A tyrosine on a β-strand marked the binding site, set between a patch of small and aliphatic residues and a scattering of lysines. The target was the S1 motif domain of small ribosomal subunit protein bS1 from Neisseria meningitidis serogroup B, and the binder was an antibody Fv. All structures and binding outcomes described here were computed, not measured.

Target: GSLVKGSVKSVDAKGAVIALSDEVEGYLPASEFAADRVEDLTTKLKEGDEVEAVIVTVDRKNRSIKLSVK

Starting Fv: VH: QVQLKESGPGLVQPSQTLSLTCTVSGFSLTDYGVNWVRQATGRGLEWMGGVDDDGDTDYNSALKSRLTITRDTSKSQVFLKMHSLQSEDTATYYCARVVQLGILPNYAMDAWGQGTTVTVSS VL: DIQMTQSPASLSASLGETVTIECRASEDISFGLAWYQQKPGKSPQLLIYNFDDLETGVPSRFSGSGSGTQYSLKINSLQSEDVASYFCQHGDSTSFTFGGGTKLELK

Co-folded model of the target and the binder:
Amino acid sequence: GSLVKGSVKSVDAKGAVIALSDEVEGYLPASEFAADRVEDLTTKLKEGDEVEAVIVTVDRKNRSIKLSVK
Amino acid sequence: QVQLKESGPGLVQPSQTLSLTCTVSGFSLTDYGVNWVRQATGRGLEWMGGVDDDGDTDYNSALKSRLTITRDTSKSQVFLKMHSLQSEDTATYYCARVVQLGILPNYAMDAWGQGTTVTVSS
Amino acid sequence: DIQMTQSPASLSASLGETVTIECRASEDISFGLAWYQQKPGKSPQLLIYNFDDLETGVPSRFSGSGSGTQYSLKINSLQSEDVASYFCQHGDSTSFTFGGGTKLELK
């Protein structure tokens, strides 16, 4: 549930990988970017963009951090 | 050309250990993971486990106590060993290449072997 | 683990009909879902990935849709070669789960 800042490491139509620190990444699905539907996230984000997001899920078993911009 | 082929015994007796080999070509086991999936006749697909491109293994929790998956990257082979076979283990066993499709951590299997049928005698 | 519930278990349809197969996840799926086609006596083949992206060589009469926990595979204008079992699948870095399958037959 924490608010974090990171930079876009890579992006495609369905989502983005956000670098949160040197060794920690989060995943931002396109469905979690905005209230309005985003069909192609590459029209909204590019590599290097700074993103502020909320941690939705931290799953240690699957080693994934899901993010939302809400 | 990506190919996977399963090999091993077709008939096994109850309580014995199953040993299967998946031989791959057209890709490196250091670049792609491989899953084992089985299917009893007329039934659905059951993921058994797999080994990823780093050599880490994960297993279906229902099978984990009797299942071991290993690989030999220099021979392009992945191995399945399953102990304590019973009649419900009669199935076709597939190996399949694991891919991450896109940048999000979701995975599918884009190439499958032809399968090998294993019958556990009653 | 995420559970995938697939319906119907079997389906009969006529050539040229549109059919829909449903897949429900036990929790929201955000990263991706795949569909497989398995023709009688053959290995499964990847049909759709990332919810709605068609694998190379798959006819455009196949489409995927859905969000959250509810997903569908649609076959427009059914052809005889579409007789098969269809499976949905979710997979992350540590586990894979298939739906129970739908057997599609011609009337």
């Amino acid at each position: 549930g924490s608010l974090v800042k990171g930079s876009v490491k890579s992006v495609d139509a369905k989502g983005a990988v956000i670098a949160l620190s040197d060794e920690v990444e989060g995943y931002l699905p396109a469905s979690e970017f905005a209230a309005d539907r985003v069909e192609d996230l590459t029209t909204k984000l590019k590599e290097g963009d700074e993103v502020e997001a909320v941690i939705v899920t931290v799953d240690r078993k699957n080693r994934s951090i899901k993010l939302s911009v809400k | 050309q990506v190919q996977l082929k399963e090999s091993g015994p077709g008939l096994v007796q109850p309580s014995q250990t199953l040993s299967l080999t998946c031989t791959v070509s057209g890709f490196s086991l250091t670049d792609y993971g491989v899953n084992w999936v089985r299917q009893a006749t007329g039934r659905g697909l059951e993921w058994m486990g797999g080994v990823d491109d780093d050599g880490d293994t994960d297993y279906n929790s229902a099978l984990k106590s009797r299942l071991t998956i290993t690989r030999d990257t220099s021979k392009s082979q992945v191995f399945l060993k399953m102990h304590s076979l019973q009649s419900e283990d009669t199935a076709t066993y597939y190996c399949a290449r694991v891919v991450q499709l896109g940048i999000l951590p979701n995975y599918a299997m884009d190439a499958w072997g032809q399968g090998t049928t294993v019958t556990v005698s009653s | 683990d995420i559970q995938m519930t697939q319906s119907p278990a079997s389906l009969s349809a006529s050539l040229g009909e549109t059919v829909t197969i449903e897949c429900r996840a036990s929790e929201d799926i955000s990263f991706g879902l795949a569909w497989y086609q398995q023709k009688p006596g053959k290995s499964p083949q990847l049909l759709i990935y990332n919810f709605d992206d068609l694998e190379t060589g798959v006819p455009s009469r196949f489409s995927g849709s859905g969000s959250g926990t509810q997903y569908s595979l649609k076959i427009n204008s059914l052809q005889s070669e579409d007789v098969a079992s269809y499976f949905c699948q979710h997979g992350d870095s540590t586990s894979f789960t298939f739906g129970g399958g739908t057997k599609l037959e011609l009337k």

Heavy- and light-chain residues carry the prefixes H: and L:, target residues carry none, and numbering is sequential along each chain rather than by an antibody scheme. In the starting model, CDR-H3 lay across the V11–V17 stretch and the tyrosine, Y27. CDR-L2 met K14, CDR-L1 reached P29 and K66, and CDR-L3 bordered N62. Each variant was built on the best design so far, the incumbent, and compared with it.

The first variant was H:L104V/L:F31M/L:D53Y. H:L104 had packed against K14, G15 and Y27, L:D53 had formed a salt bridge with K14, and L:F31 had made no steady contact. The swaps made predicted binding much weaker, and no reliable pose emerged. A shorter side chain beside Y27 and the loss of a charge partner for K14 were both plausible causes.

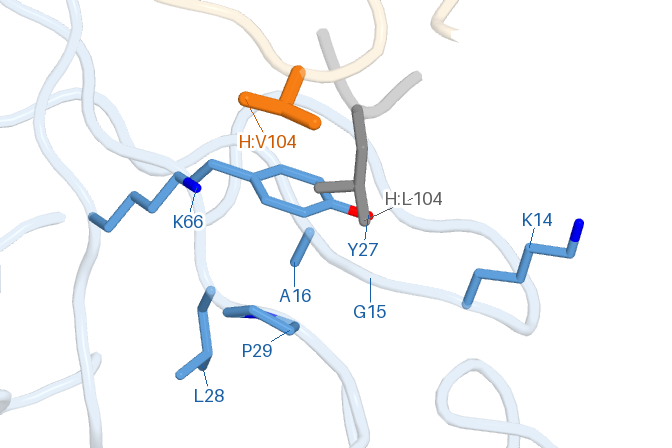
H:L104V near K14, G15, Y27 and P29, with the old side chain in gray, the new one in orange and target residues in blue. These views use one predicted model apiece and draw its polar contacts as dashes; a bond that most other predictions lack is treated as absent in the text.

H:G102A/H:I103T/H:L104F altered three consecutive CDR-H3 residues. H:G102 had only grazed D12, whereas H:I103 had covered V11, D12, G15, A16 and V17 and hydrogen-bonded to D12 through backbone. H:L104 had lain alongside, reaching Y27. With these swaps in place, the target was predicted to be engaged far worse than by the incumbent. The complex could not be modelled with confidence. Threonine brought a hydroxyl to a largely nonpolar patch, though its effect was inseparable from the added bulk on either side.

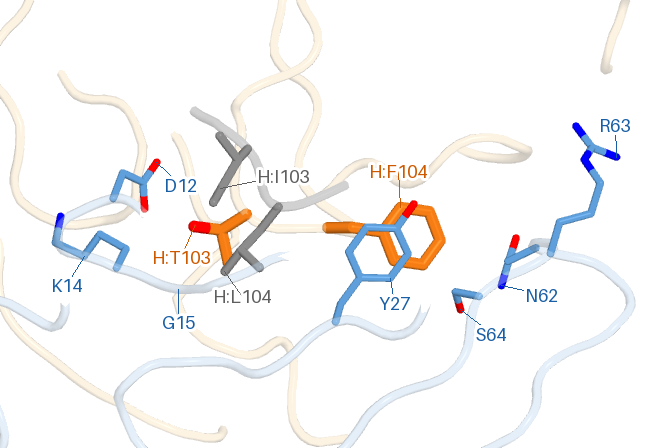
H:I103T/H:L104F superposed on the earlier design's pose, with D12, K14, G15 and Y27.

H:I103F changed only the isoleucine lying on the V11–V17 stretch. This variant underperformed the incumbent by a wide margin in predicted binding and had no dependable pose. Hydrophobicity alone was evidently insufficient, and a broad, rigid ring may not have fitted where the compact isoleucine had.

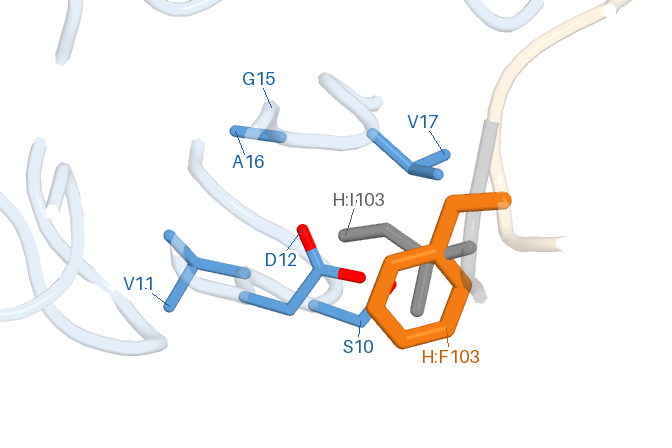
H:I103F beside V11, D12, G15, A16 and V17.

H:I103M put a flexible, unbranched side chain of similar volume at the same position. It made computed binding much weaker, again without a credible pose. Together with the phenylalanine result, this suggested that the patch selected for shape. The β-branch of isoleucine may also have steadied the backbone for its hydrogen bond to D12.

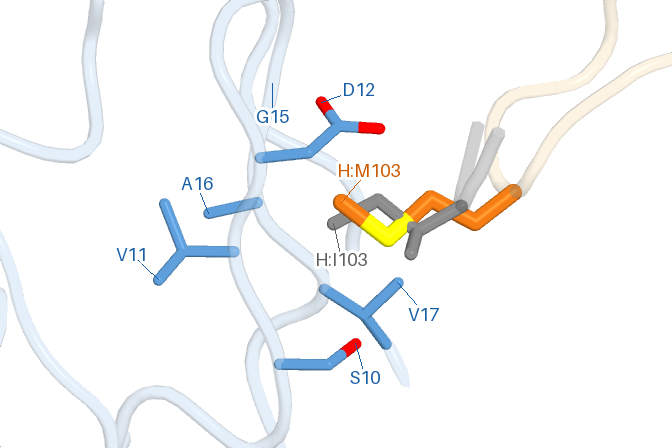
H:I103M with target residues S10, V11, D12 and G15–V17.

H:L104Y/H:P105F/L:N50L replaced the two CDR-H3 residues packed against Y27, along with an asparagine that had a backbone hydrogen bond with K14. With these in place, modelled engagement was far poorer than the incumbent's, and the Fv found no well-defined position. Two aromatic rings may have crowded Y27, and the loop had also lost the rigidity of proline, but no swap was isolated.

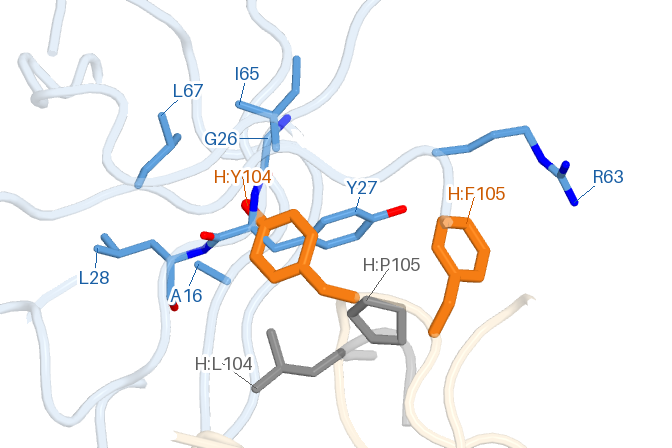
H:L104Y/H:P105F laid onto the earlier design's pose, near A16, Y27 and L28.

H:G102R placed a long, positive side chain where glycine had lightly brushed D12. The variant fell far short of the incumbent in predicted binding. No trustworthy pose was obtained, despite the apparent opportunity for a salt bridge. Glycine may have been needed for a backbone conformation, or a close approach, that a side chain would obstruct.

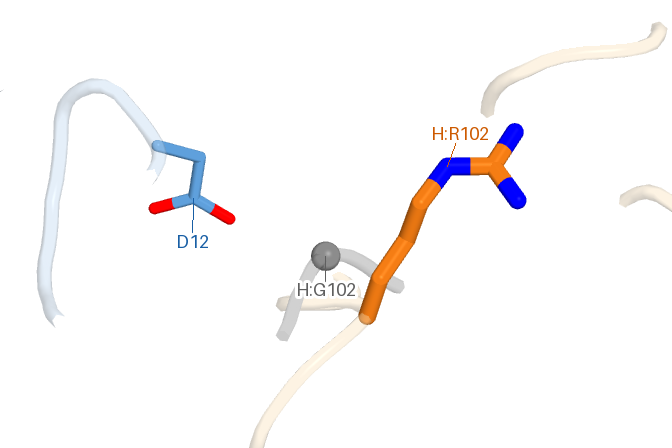
H:G102R next to D12.

L:S30F/L:F31Y/L:T94D involved CDR-L1 and CDR-L3. L:S30 had packed on P29 and hydrogen-bonded to K66, L:F31 had lacked a consistent contact, and L:T94 had skimmed K61 and N62. The swaps made predicted binding stronger, and the variant became the incumbent. L:F30 gave up the hydrogen bond but spread over P29, E32, V56 and K66. L:Y31 settled against Y27, P29 and K66, and L:D94 formed a salt bridge with K61. The rings probably buried more surface around the proline and the lysine's aliphatic stem while the aspartate supplied a complementary charge, although their separate shares were unresolved.

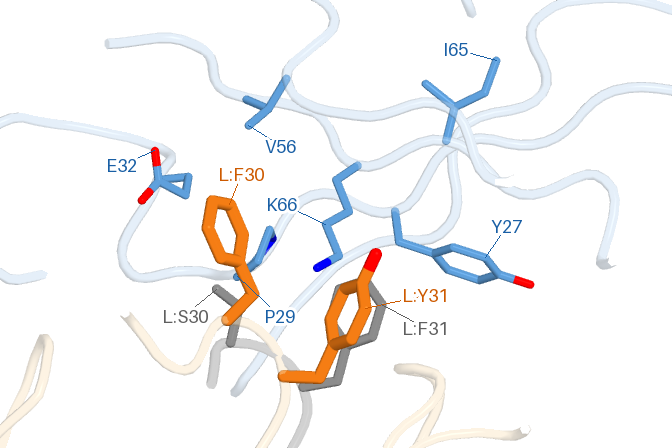
L:S30F/L:F31Y with Y27, P29, E32, V56 and K66.

H:G102N/H:L104G/L:N50S was built on this new incumbent, in which H:G102 lay at the edge of D12, H:L104 packed on G15, Y27 and P29, and L:N50 rested against K14. With these swaps, the target was predicted to be held far less well, and no pose was convincing. Filling the glycine position while stripping the leucine side chain probably disturbed the tip of CDR-H3, and serine shortened the reach toward K14.

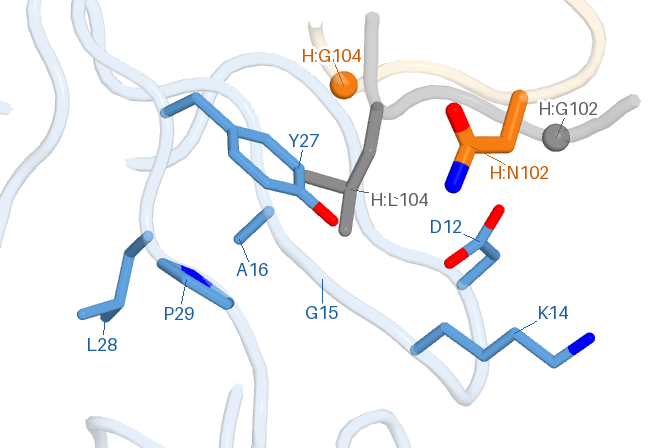
H:G102N/H:L104G near D12, G15, Y27 and P29.

H:D58V/H:L104G/L:D94F removed the same leucine together with two aspartates. H:D58, in CDR-H2, had only just reached K61, and L:D94 had been salt-bridged to it. This variant underperformed the incumbent in computed binding. The pose shifted, H:G104 merely grazed V17 and Y27, and H:I103 lost its backbone hydrogen bond to D12. H:V58 and L:F94 both packed on K61, and L:D92 came close to the like-charged D59. Nonpolar contact with the lysine apparently did not compensate for the lost charge pairing and leucine packing.

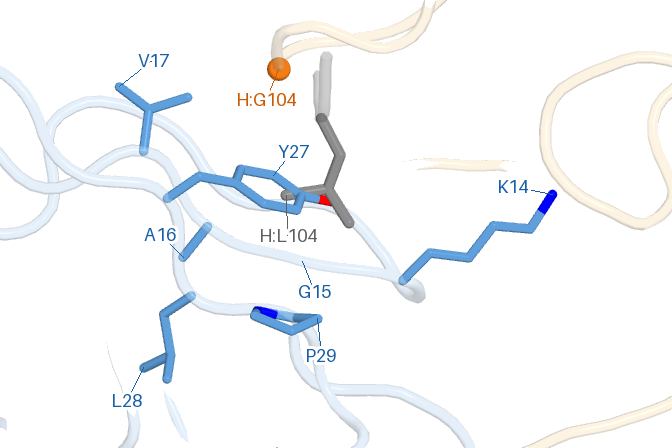
H:L104G with G15, V17, Y27 and P29.

L:Y31T exchanged the ring lying against Y27, P29 and K66 for a small polar side chain. The swap made predicted binding weaker. L:T31 made only marginal contact with the target's S31, H:I103 lost a contact with S10, and L:D28 approached the like-charged E32. L:F51 gained packing on K14, evidently too little to offset these changes. Threonine was probably too short to span the surface that tyrosine had covered.

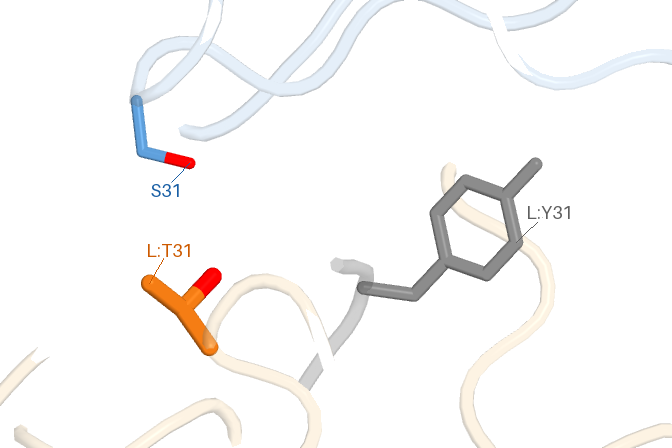
L:Y31T beside the target's S31, with the incumbent superposed on the variant's pose.

H:P105T replaced the CDR-H3 proline that had rested on Y27. With threonine there, predicted engagement was much worse than the incumbent's, and the pose could not be established. Proline packs well against aromatic rings and restricts the backbone, so the swap may have cost both a contact and the shape of the loop.

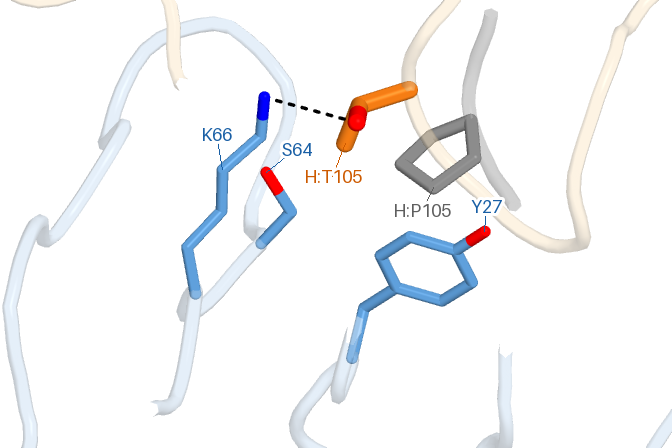
H:P105T with Y27, S64 and K66.

L:Y31Q/L:D52W/L:S93Q touched all three light-chain loops. L:Y31 had packed on Y27, P29 and K66, L:D52 had formed salt bridges with K14 and R37, and L:S93 had hydrogen-bonded to N62. The variant trailed the incumbent badly in predicted binding and yielded no reliable complex. Loss of the tyrosine ring and of the acidic partner for K14 were likely contributors, but the individual effects could not be read.

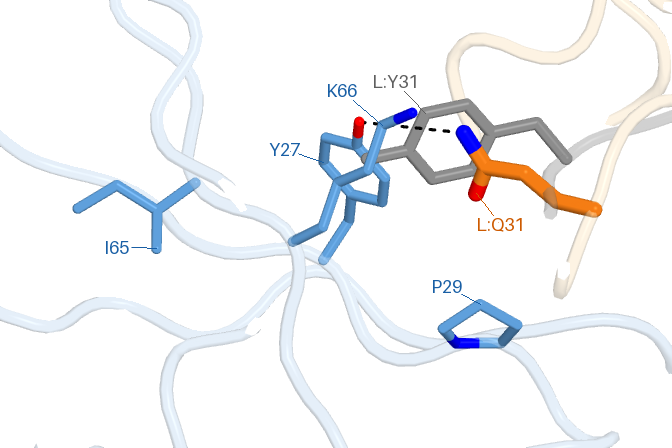
L:Y31Q near Y27, P29 and K66.

L:Y31L substituted a nonpolar, aliphatic side chain for the tyrosine on Y27, P29 and K66. It made modelled binding much weaker. L:L31 packed on the target's S31 instead, and, as with threonine, L:D28 neared E32 and L:F51 met K14. Since the starting phenylalanine had made no steady contact either, the position seemed to favor tyrosine specifically, perhaps for its flat ring and polar tip together. The contacts did not explain why leucine fared worse than threonine.

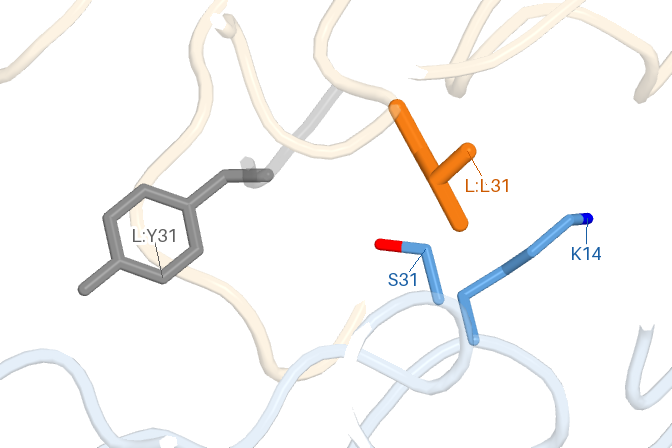
L:Y31L with K14 and the target's S31, the incumbent being laid onto the variant's pose.

L:S93Q, on its own, lengthened the CDR-L3 residue that had hydrogen-bonded to N62. With glutamine in place, the target was predicted to be engaged better, and the swap was carried forward. L:Q93 packed along N62 and hydrogen-bonded to S64, so its extra reach apparently added surface contact while retaining a polar interaction. The poor result of L:Y31Q/L:D52W/L:S93Q therefore probably arose from its other swaps.

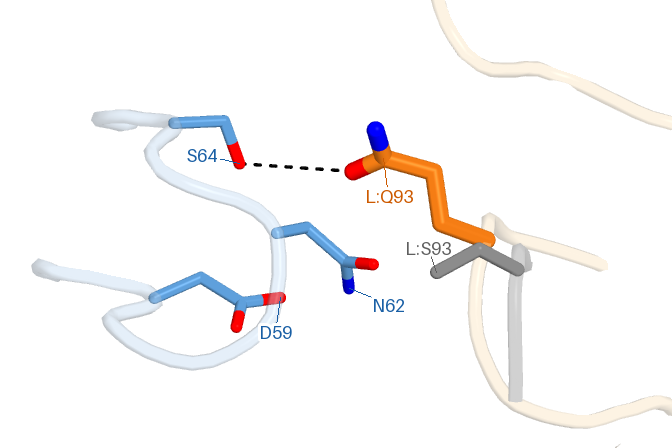
L:S93Q beside D59, N62 and S64.

L:E55F/L:D92S/L:Q93S returned that glutamine, the partner of N62 and S64, to serine and changed two residues that had no persistent target contact. This variant greatly underperformed the incumbent in predicted binding. L:S93 regained the hydrogen bond to N62, while L:F55 and L:S92 still made no steady contact. Elsewhere, L:Y31 left Y27 and K66 for K14 and the target's S31, L:N50 lost its backbone hydrogen bond with K14, and L:D28 approached E32. The reversion probably explained only part of the decline, suggesting that residues without direct contacts could influence how the light chain was seated.

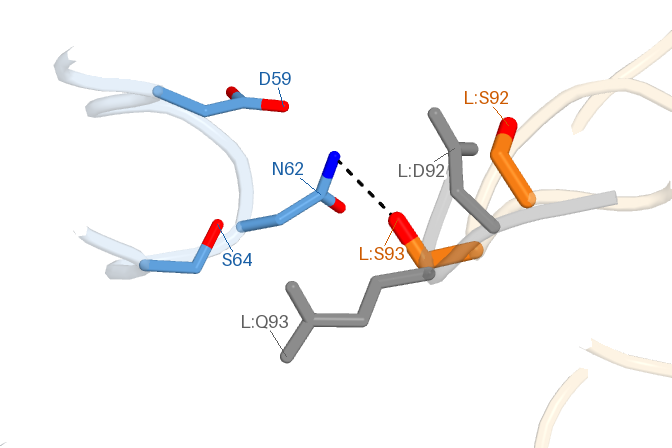
L:D92S/L:Q93S with D59, N62 and S64.

L:Y31H/L:D53A/L:Q93Y replaced the tyrosine on Y27 and K66, an aspartate paired with K14, and the glutamine at N62 and S64. The swaps made computed binding much weaker, leaving no confident placement of the Fv. A smaller ring, a missing charge and a bulky residue at a polar edge could each have contributed.

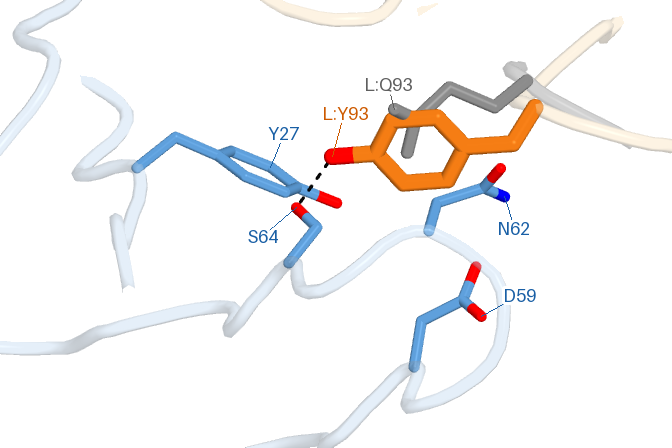
L:Q93Y near Y27, D59, N62 and S64.

The best design overall was L:S30F/L:F31Y/L:S93Q/L:T94D, with the heavy chain unchanged. It was predicted to bind better than the starting Fv, and its interface was modelled with moderate confidence.

Final Fv: VH: QVQLKESGPGLVQPSQTLSLTCTVSGFSLTDYGVNWVRQATGRGLEWMGGVDDDGDTDYNSALKSRLTITRDTSKSQVFLKMHSLQSEDTATYYCARVVQLGILPNYAMDAWGQGTTVTVSS VL: DIQMTQSPASLSASLGETVTIECRASEDIFYGLAWYQQKPGKSPQLLIYNFDDLETGVPSRFSGSGSGTQYSLKINSLQSEDVASYFCQHGDQDSFTFGGGTKLELK

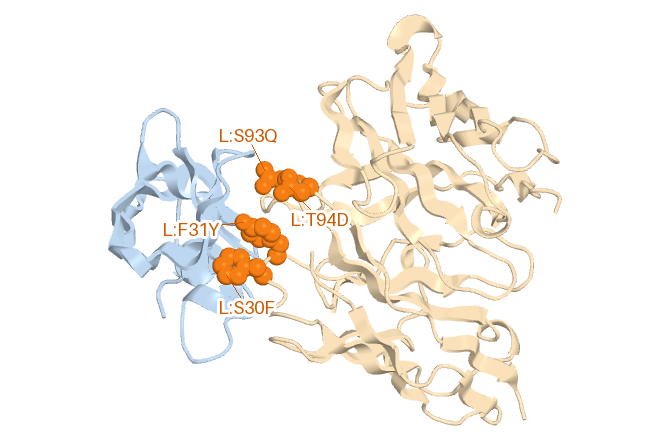
The final complex, with the target in pale blue, the binder in pale orange and side chains that differ from the start as orange spheres.

Overall, the predictions favored a closely fitted nonpolar center with polar and acidic edges. CDR-H3 carried the center, with H:I103 on S10–D12 and G15–V17, H:L104 on G15, Y27 and P29, and H:P105 on Y27, preceded by H:G102. Single swaps supported isoleucine, proline and glycine at their positions, whereas leucine was only ever replaced in combination. CDR-L1 extended the packing through aromatic rings, L:F30 on P29, E32 and K66 and L:Y31 on Y27 and K66, with the tyrosine the better supported.

At the edges, the favored design offered L:D52, L:D53 and a hydrogen bond from L:N50 to K14, and H:D58 and L:D94 to K61, although L:D94 also lay near the like-charged D59. Glutamine at L:93 suited N62 and S64 better than serine. The predictions disfavored reshaping the CDR-H3 tip and replacing L:Y31. Less certainly, since these changes never occurred alone, they also argued against removing the acidic partners of the lysines or bringing L:D28 toward E32.